Q: The target is ribulose-5-phosphate 4-epimerase from Dissulfuribacter thermophilus.

Target sequence: MKVFRFLREMDYISVRKKICKISQLLYHRGLISGGDGNVSIRIKGVDRIIVTPSGYHKGLMEPNDLVVVDHEGRVLSGPKPTSELELHLRVYERRPDVFGIVHAHPPWTTALYLAGKEVNDPPILTEAHEVIGKVSVIPYAAPGSKDLADKVADALMDSRVCVLMNHGVVTCGCDLMEAFMLMESLENCSKVTVFTHLLGGPQSFISIPESPSKK

Starting minibinder: SMAILARQYRMLQAALRELQAELRKFENGELSDEEAKRQGLPSRQEVEDGIALARKLMRDVAQDAREEAAQ

The two are predicted to dock like this:
Amino acid sequence: MKVFRFLREMDYISVRKKICKISQLLYHRGLISGGDGNVSIRIKGVDRIIVTPSGYHKGLMEPNDLVVVDHEGRVLSGPKPTSELELHLRVYERRPDVFGIVHAHPPWTTALYLAGKEVNDPPILTEAHEVIGKVSVIPYAAPGSKDLADKVADALMDSRVCVLMNHGVVTCGCDLMEAFMLMESLENCSKVTVFTHLLGGPQSFISIPESPSKK
Amino acid sequence: SMAILARQYRMLQAALRELQAELRKFENGELSDEEAKRQGLPSRQEVEDGIALARKLMRDVAQDAREEAAQ
Repeated sequence: MKVFRFLREMDYISVRKKICKISQLLYHRGLISGGDGNVSIRIKGVDRIIVTPSGYHKGLMEPNDLVVVDHEGRVLSGPKPTSELELHLRVYERRPDVFGIVHAHPPWTTALYLAGKEVNDPPILTEAHEVIGKVSVIPYAAPGSKDLADKVADALMDSRVCVLMNHGVVTCGCDLMEAFMLMESLENCSKVTVFTHLLGGPQSFISIPESPSKK
Repeated sequence: SMAILARQYRMLQAALRELQAELRKFENGELSDEEAKRQGLPSRQEVEDGIALARKLMRDVAQDAREEAAQ
């Protein structure tokens, strides 16, 4: 019966639309390409996480393409979840205050950190200190592995932003919008930082102490 | 908007009525799970699960409408 498709589309429709919209923005901003990247929201008060599927073009998803899982990763509705589901689950397990996660492949940030530099040292950008705060960095671990998931969850205990060397970035927040804005801000700051180094290196610095960081 | 929420609520009501009509076929002995499978129709349990989901979604839409009205 067609009624079941309609009911599935209506189930968590607001949350599903938000994930689709943020994924579309990630694509248009060049933060993801093809089928890479993944996004999730944890539902307050119910053991449900809504997450992007594996192998889908994240800029073309419909609400019905998204996956509903429980805290153990059991699929309750939808297609095969992202191959990186475990890192989302581990972060949510470790951070009860986190309700949104973004994993993307921001090219300026990835290039900056591969070059052995950082967005917040030396301190040259107000946004890096007042909005982004602490940026954790973890060494290479195989994509989709338990090792990667454990390292990300550990790193995000005291930050909202984690650079995965040779791979990409994970951000988290009290909602998906916070996680997304951190990803955007990080990439914008990284781009400025890269250009600063190409132009002969930073010549002007800000004073710390910083504004309160967000964990 | 309120107009979108009202339309969604009416569509959910129609879905609920359709599922309730299917459930009555099982209750009246007019349909069995074996016959439903042969016809490519949902089982009795799937129909009951659909009814529960439709009711939950109607509560969600009603709550969204109350929040919109309270702005």

A: All structures and binding changes here come from a model's predictions of the interface, not from measurements.

Q: Relative to the starting design, is V47W/G50I predicted to be a tighter or a looser binder?

A: Much tighter in the prediction, and it becomes the baseline. On the binder's third helix, Val47 only grazes target Phe4, and Gly50 grazes Phe4 and Leu7. The new Trp47 rests against target Met1 and Phe4, and Ile50 against Phe4 and Leu7. Covering this greasy patch plausibly helps, even though the binder's first helix loses some contact with target Met1 and Phe6. Neither swap can be credited alone.

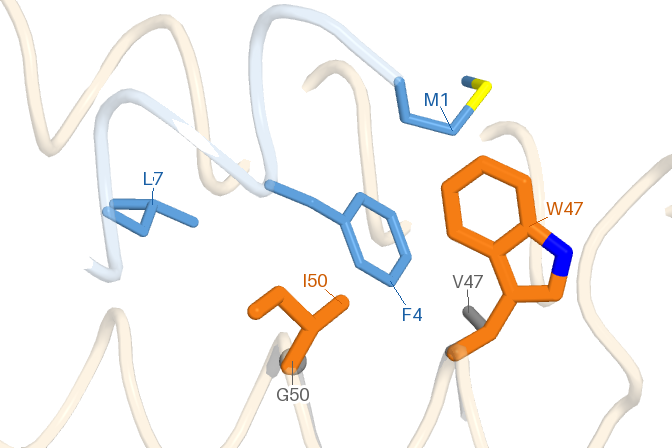
V47W/G50I near target Met1, Phe4 and Leu7, with the old binder laid onto the new pose, old side chains in gray, new ones in orange and target residues in blue. In every panel, a dashed line is a polar contact in that particular model; the description keeps to bonds found in a majority of the models.

Q: Does L12K/E46D/I50T gain or lose predicted affinity compared with that baseline?

A: It loses a great deal of predicted affinity. In the baseline, binder Leu12 on the first helix meets target Met10, Ile50 covers target Phe4 and Leu7, and Glu46 skims Phe4. The variant cannot be placed reliably. Polar groups facing a hydrophobic surface are a likely cause, but the swaps can't be separated.

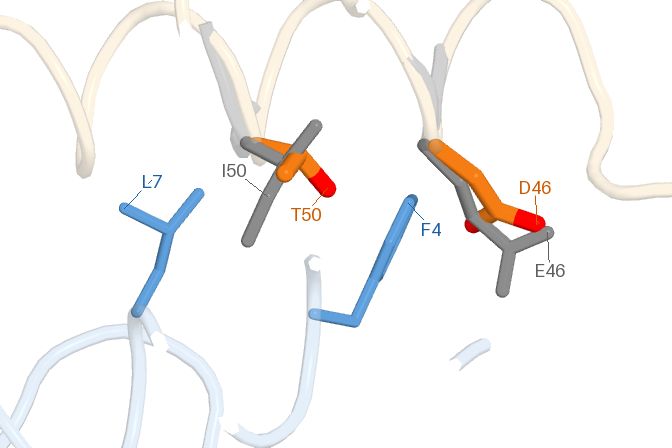
I50T and E46D near target Phe4 and Leu7, with the variant laid onto the earlier design's pose.

Q: Is modelled binding gained or reduced with M11Q?

A: Neither; it's predicted to stay about level, so the baseline stands. On the binder's first helix, Gln11 lies against target Phe6 as Met11 does. Glutamine is polar but similar in length, which may be enough here.

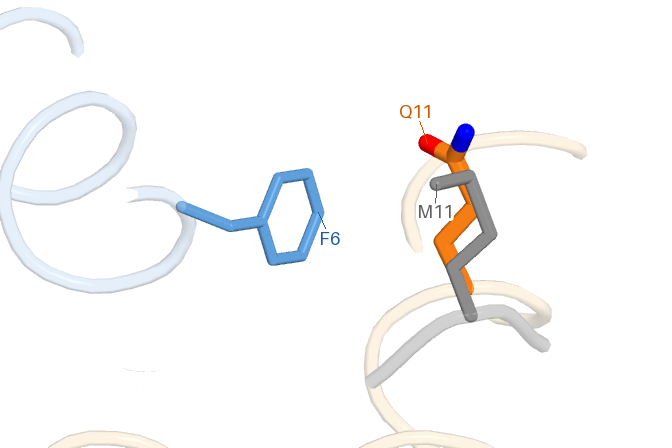
M11Q beside target Phe6.

Q: Would L19Y/K56L/L57I hurt how this binder sticks to the target?

A: Yes, it's predicted to hurt badly. Binder Leu19 on the first helix normally touches target Val3. On the third helix, Lys56 forms a salt bridge with target Asp11 while sitting near target Lys18, and Leu57 nestles against target Leu7, Met10 and Asp11. No dependable arrangement emerges for the variant. A bulky tyrosine or a beta-branched isoleucine may fit poorly where leucine sits, though no swap is isolated.

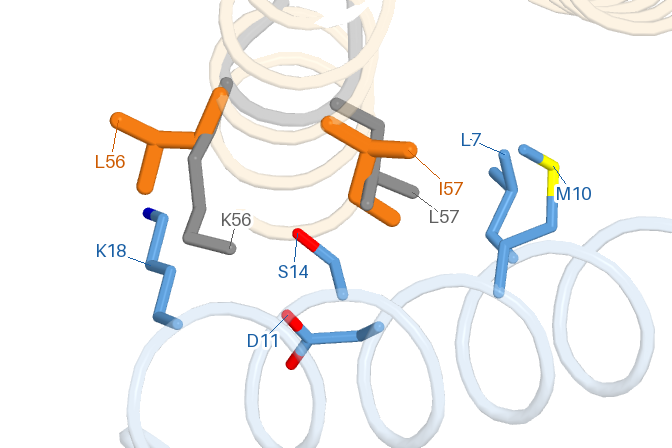
L57I and K56L near target Leu7, Met10, Asp11, Ser14 and Lys18, with the variant laid onto the earlier design's pose.

Q: Against the baseline, does A62V come out tighter or looser?

A: Neither; computed affinity roughly matches, and the swap is left out. Neither alanine nor valine at this third-helix position of the binder keeps in touch with the target.

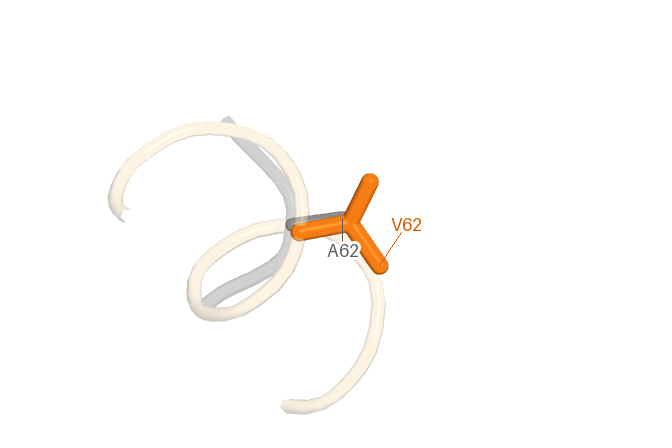
A62V, with no target residue close enough to draw.

Q: Explain whether E35D is expected to gain or lose affinity.

A: Neither; predicted affinity is conserved, so Glu35 stays. It sits on the binder's second helix, and neither it nor the shorter aspartate has a lasting target contact. A salt bridge appears between binder Asp64 and target Lys21, without evident benefit.

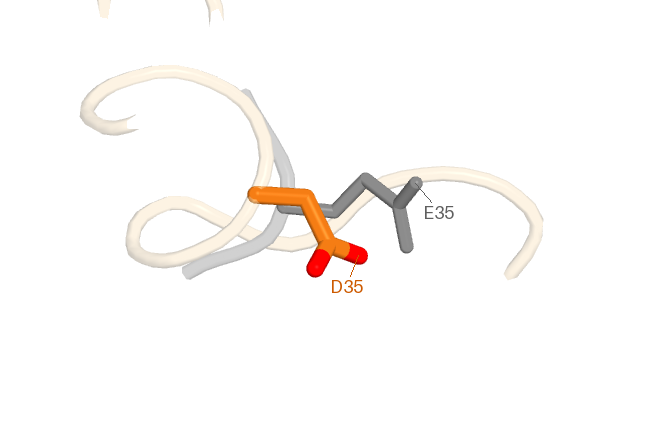
E35D, with no target residue near enough to show.

Q: With I50L, is binding gained or reduced?

A: It's essentially unchanged in the model, and the baseline keeps Ile50. Binder Leu50 covers the same target residues, Phe4 and Leu7, as suits an equally hydrophobic isomer. Binder Leu12 and Ala15 regain target Phe6, and binder Asp64 pairs with target Lys17, but these additions bring no clear advantage.

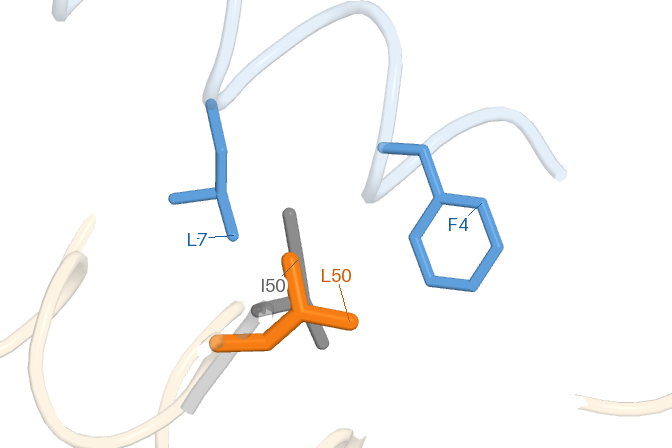
I50L beside target Phe4 and Leu7.

Q: Would L19M weaken the binder's hold?

A: Yes, the predicted loss is large. Binder Leu19 leans on target Val3, whereas with Met19 the model finds no convincing placement. Both are hydrophobic, so the site may depend on leucine's compact, branched shape. That would also fit the earlier trial containing L19Y.

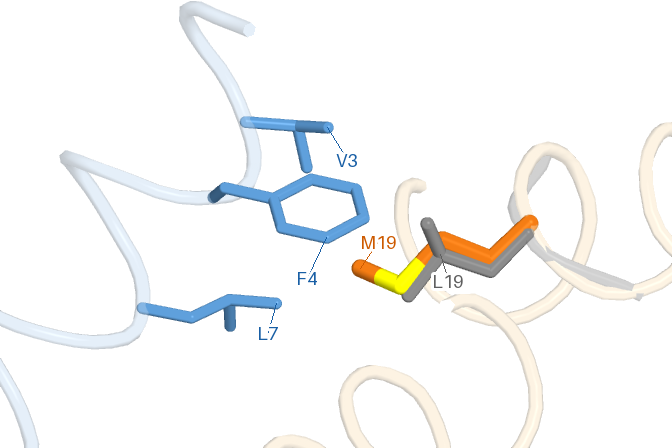
L19M near target Val3, Phe4 and Leu7, with the variant laid onto the earlier design's pose.

Q: Is M11Q/E22I/I50G a tighter or a looser binder than the baseline?

A: Tighter, by prediction, and all three swaps carry forward. Binder Gln11 keeps methionine's contact with target Phe6, and position 22 on the first helix has no steady partner before or after. Going back to Gly50 leaves only a faint touch on target Phe4 and Leu7. Meanwhile binder Leu12 and Ala15 pick up target Phe6, Glu18 reaches target Val3, and Ala54 lets go of target Leu7.

The first helix may settle better, but I50L also restores the Phe6 contacts without a gain, so the cause is uncertain. Bulk at position 50 is evidently dispensable in this combination.

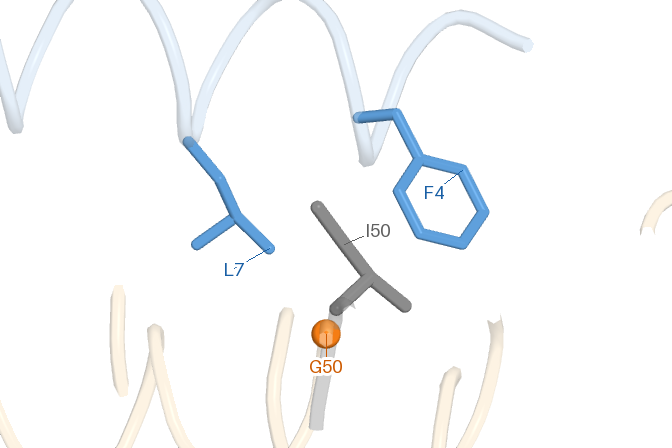
I50G beside target Phe4 and Leu7.

Q: Does L5Y gain or lose affinity against this baseline?

A: It loses heavily in the prediction. Binder Leu5, early in the first helix, only brushes target Lys17, and Tyr5 has no stable partner. Elsewhere, binder Leu53 parts from target Asp11, and binder Asp60 loses its hydrogen bond to target Ser14. The larger ring may shift how the binder sits, but the local contacts don't explain so large a drop.

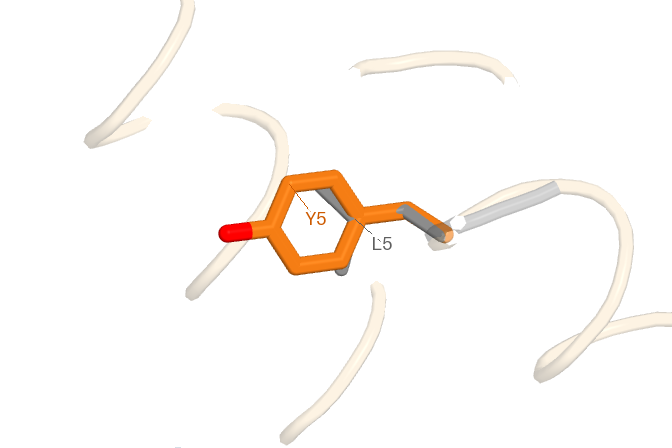
L5Y, with the old binder laid onto the new pose and no target residue close enough to draw.

Q: Is binding gained or reduced with A62V on the current baseline?

A: Neither; predicted binding again holds steady, and Ala62 remains. This binder position still makes no consistent target contact with either side chain.

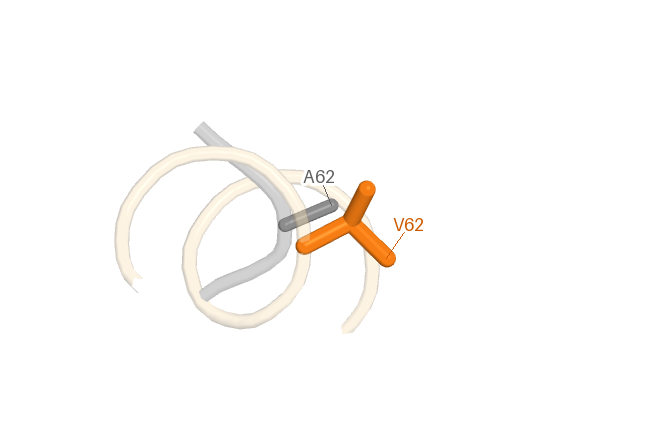
A62V, with no target residue within drawing range.

Q: Would E18A/L53F hurt binding?

A: Yes, it's expected to hurt severely. Binder Glu18 lies against target Val3, and Leu53 on the third helix fits against target Leu7 and Asp11. The variant has no trustworthy pose. Alanine may be too short to reach, or phenylalanine too large to fit; this trial can't tell which matters.

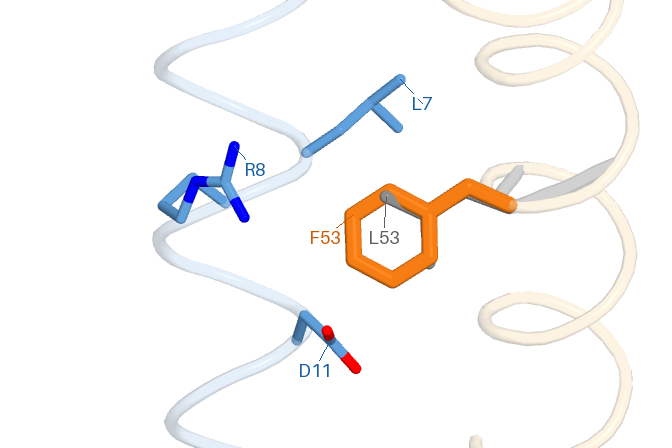
L53F near target Leu7, Arg8 and Asp11, with the variant laid onto the earlier design's pose.

Q: Relative to the baseline, is K56D tighter or looser?

A: Tighter in the model, and it joins the baseline. Binder Lys56 forms a salt bridge with target Asp11 but also sits close to the positive target Lys18. Asp56 has no steady contact with either, while binder Asp64 gains a salt bridge to target Lys21. A negative charge probably suits this lysine-rich stretch of the target well enough to outweigh the lost pairing.

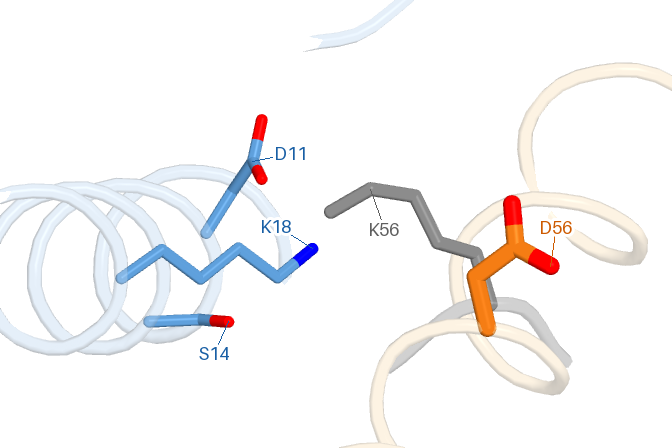
K56D near target Asp11, Ser14 and Lys18.

Q: Explain whether E46K gains or loses affinity.

A: It loses predicted affinity, so Glu46 stays. On the binder's third helix, Glu46 skims target Phe4, while Lys46 presses against it. However, Pro42 in the binder's nearby loop loses target Met1. The charge reversal may unsettle this end of the interface by more than the added contact is worth.

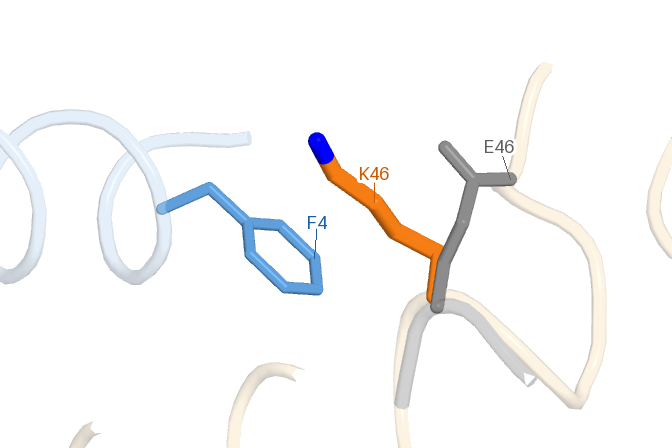
E46K beside target Phe4.

Q: Is binding gained or reduced with L5F/L12F?

A: Sharply reduced, the prediction says. Binder Leu5 lightly touches target Lys17, and Leu12 sits against target Phe6 and Met10. With both phenylalanines, the binder's placement becomes uncertain. The rings may be too bulky, and since L5Y alone is also costly, position 12 can't take the blame by itself.

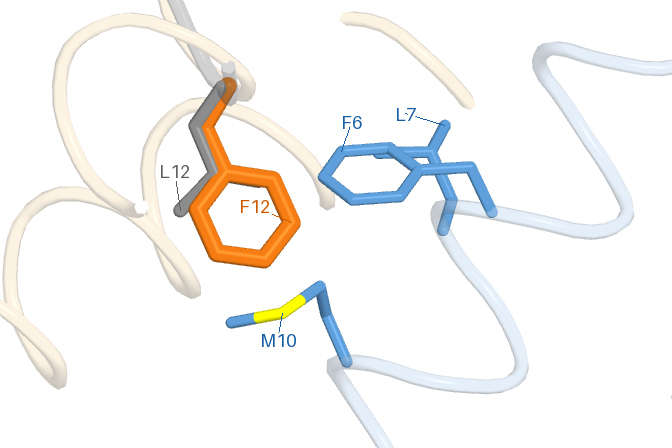
L12F near target Phe6, Leu7 and Met10, with the variant laid onto the earlier design's pose.

Q: Would Q8G hurt how the binder sticks?

A: Yes, modelled binding falls steeply. Binder Gln8 on the first helix lies along target Met10, and the glycine variant yields no reliable complex. Glycine removes that side chain and tends to destabilize helices, so either effect could contribute.

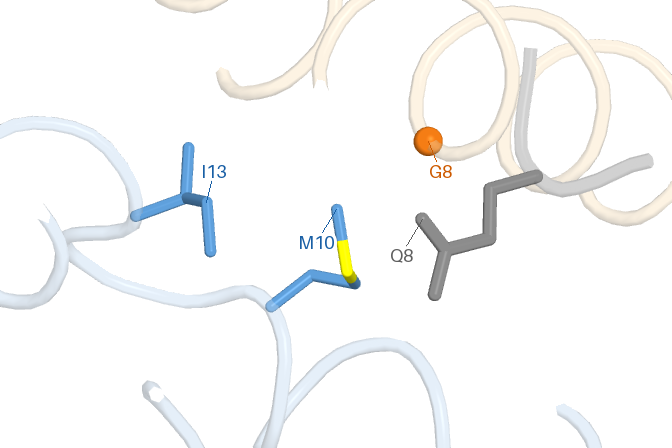
Q8G near target Met10 and Ile13.

Q: Is W47V/Q63E a tighter or a looser binder than the baseline?

A: Neither; predicted affinity is about equal, and the baseline stands. Binder Trp47 covers target Met1 and Phe4, whereas Val47 only grazes Phe4. Position 63, also on the third helix, has no steady target contact either way. Binder Ile22 now reaches target Met1, which may compensate, as might Glu63's negative charge. Tryptophan thus seems replaceable in this setting.

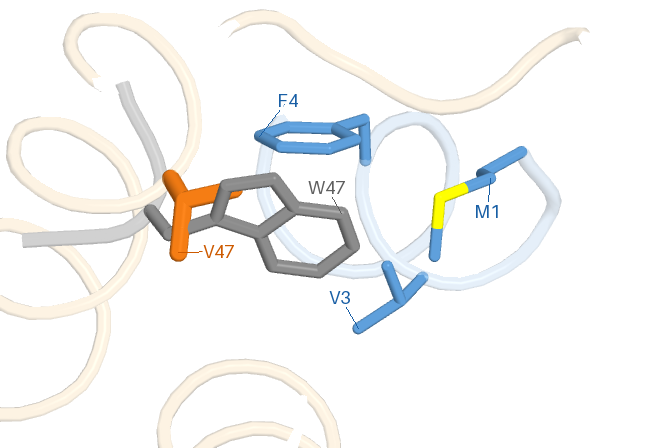
W47V near target Met1, Val3 and Phe4.

Q: Which design is best overall?

A: The one carrying M11Q/E22I/V47W/K56D, which is predicted to bind far better than the start, with a confidently modelled interface.

Its sequence: SMAILARQYRQLQAALRELQAILRKFENGELSDEEAKRQGLPSRQEWEDGIALARDLMRDVAQDAREEAAQ

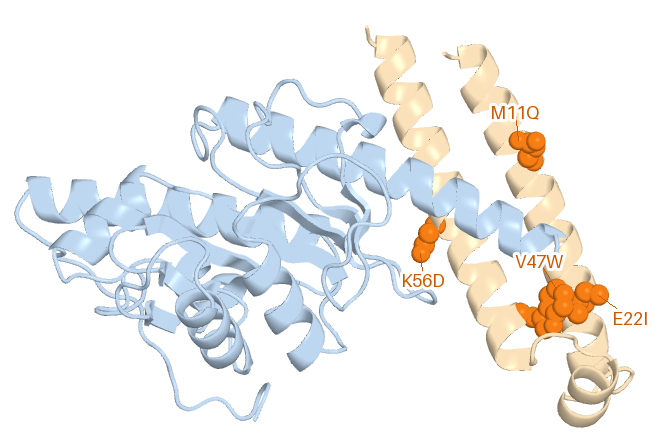
The whole final complex, with the target in pale blue, the binder in pale orange and side chains that differ from the start as orange spheres.

Q: What does this target want from a binder?

A: The predictions favor a closely fitted, mostly hydrophobic face against target Met1, Val3, Phe4, Phe6, Leu7 and Met10. On the binder's first helix, Gln8, Gln11, Leu12 and Ala15 cover the Phe6 and Met10 patch, Glu18 and Leu19 meet Val3, and Leu19 also reaches Phe4. Binder Pro42 and Trp47 cap target Met1 and Phe4, while Leu53 and Leu57 line target Leu7 and Asp11.

Further along, the predictions favor acidic side chains. Binder Asp60, Asp64 and Glu67 engage the stretch containing target Ser14, Lys17, Lys18 and Lys21, and aspartate does better than lysine at binder position 56.

The model tolerates methionine or glutamine at binder position 11 and, depending on the accompanying swaps, different sizes at 47 and 50. It disfavors tyrosine at 5, glycine at 8, methionine at 19 and lysine at 46. Keeping the leucines at 12, 53 and 57 also looks prudent, though that evidence comes only from combined swaps.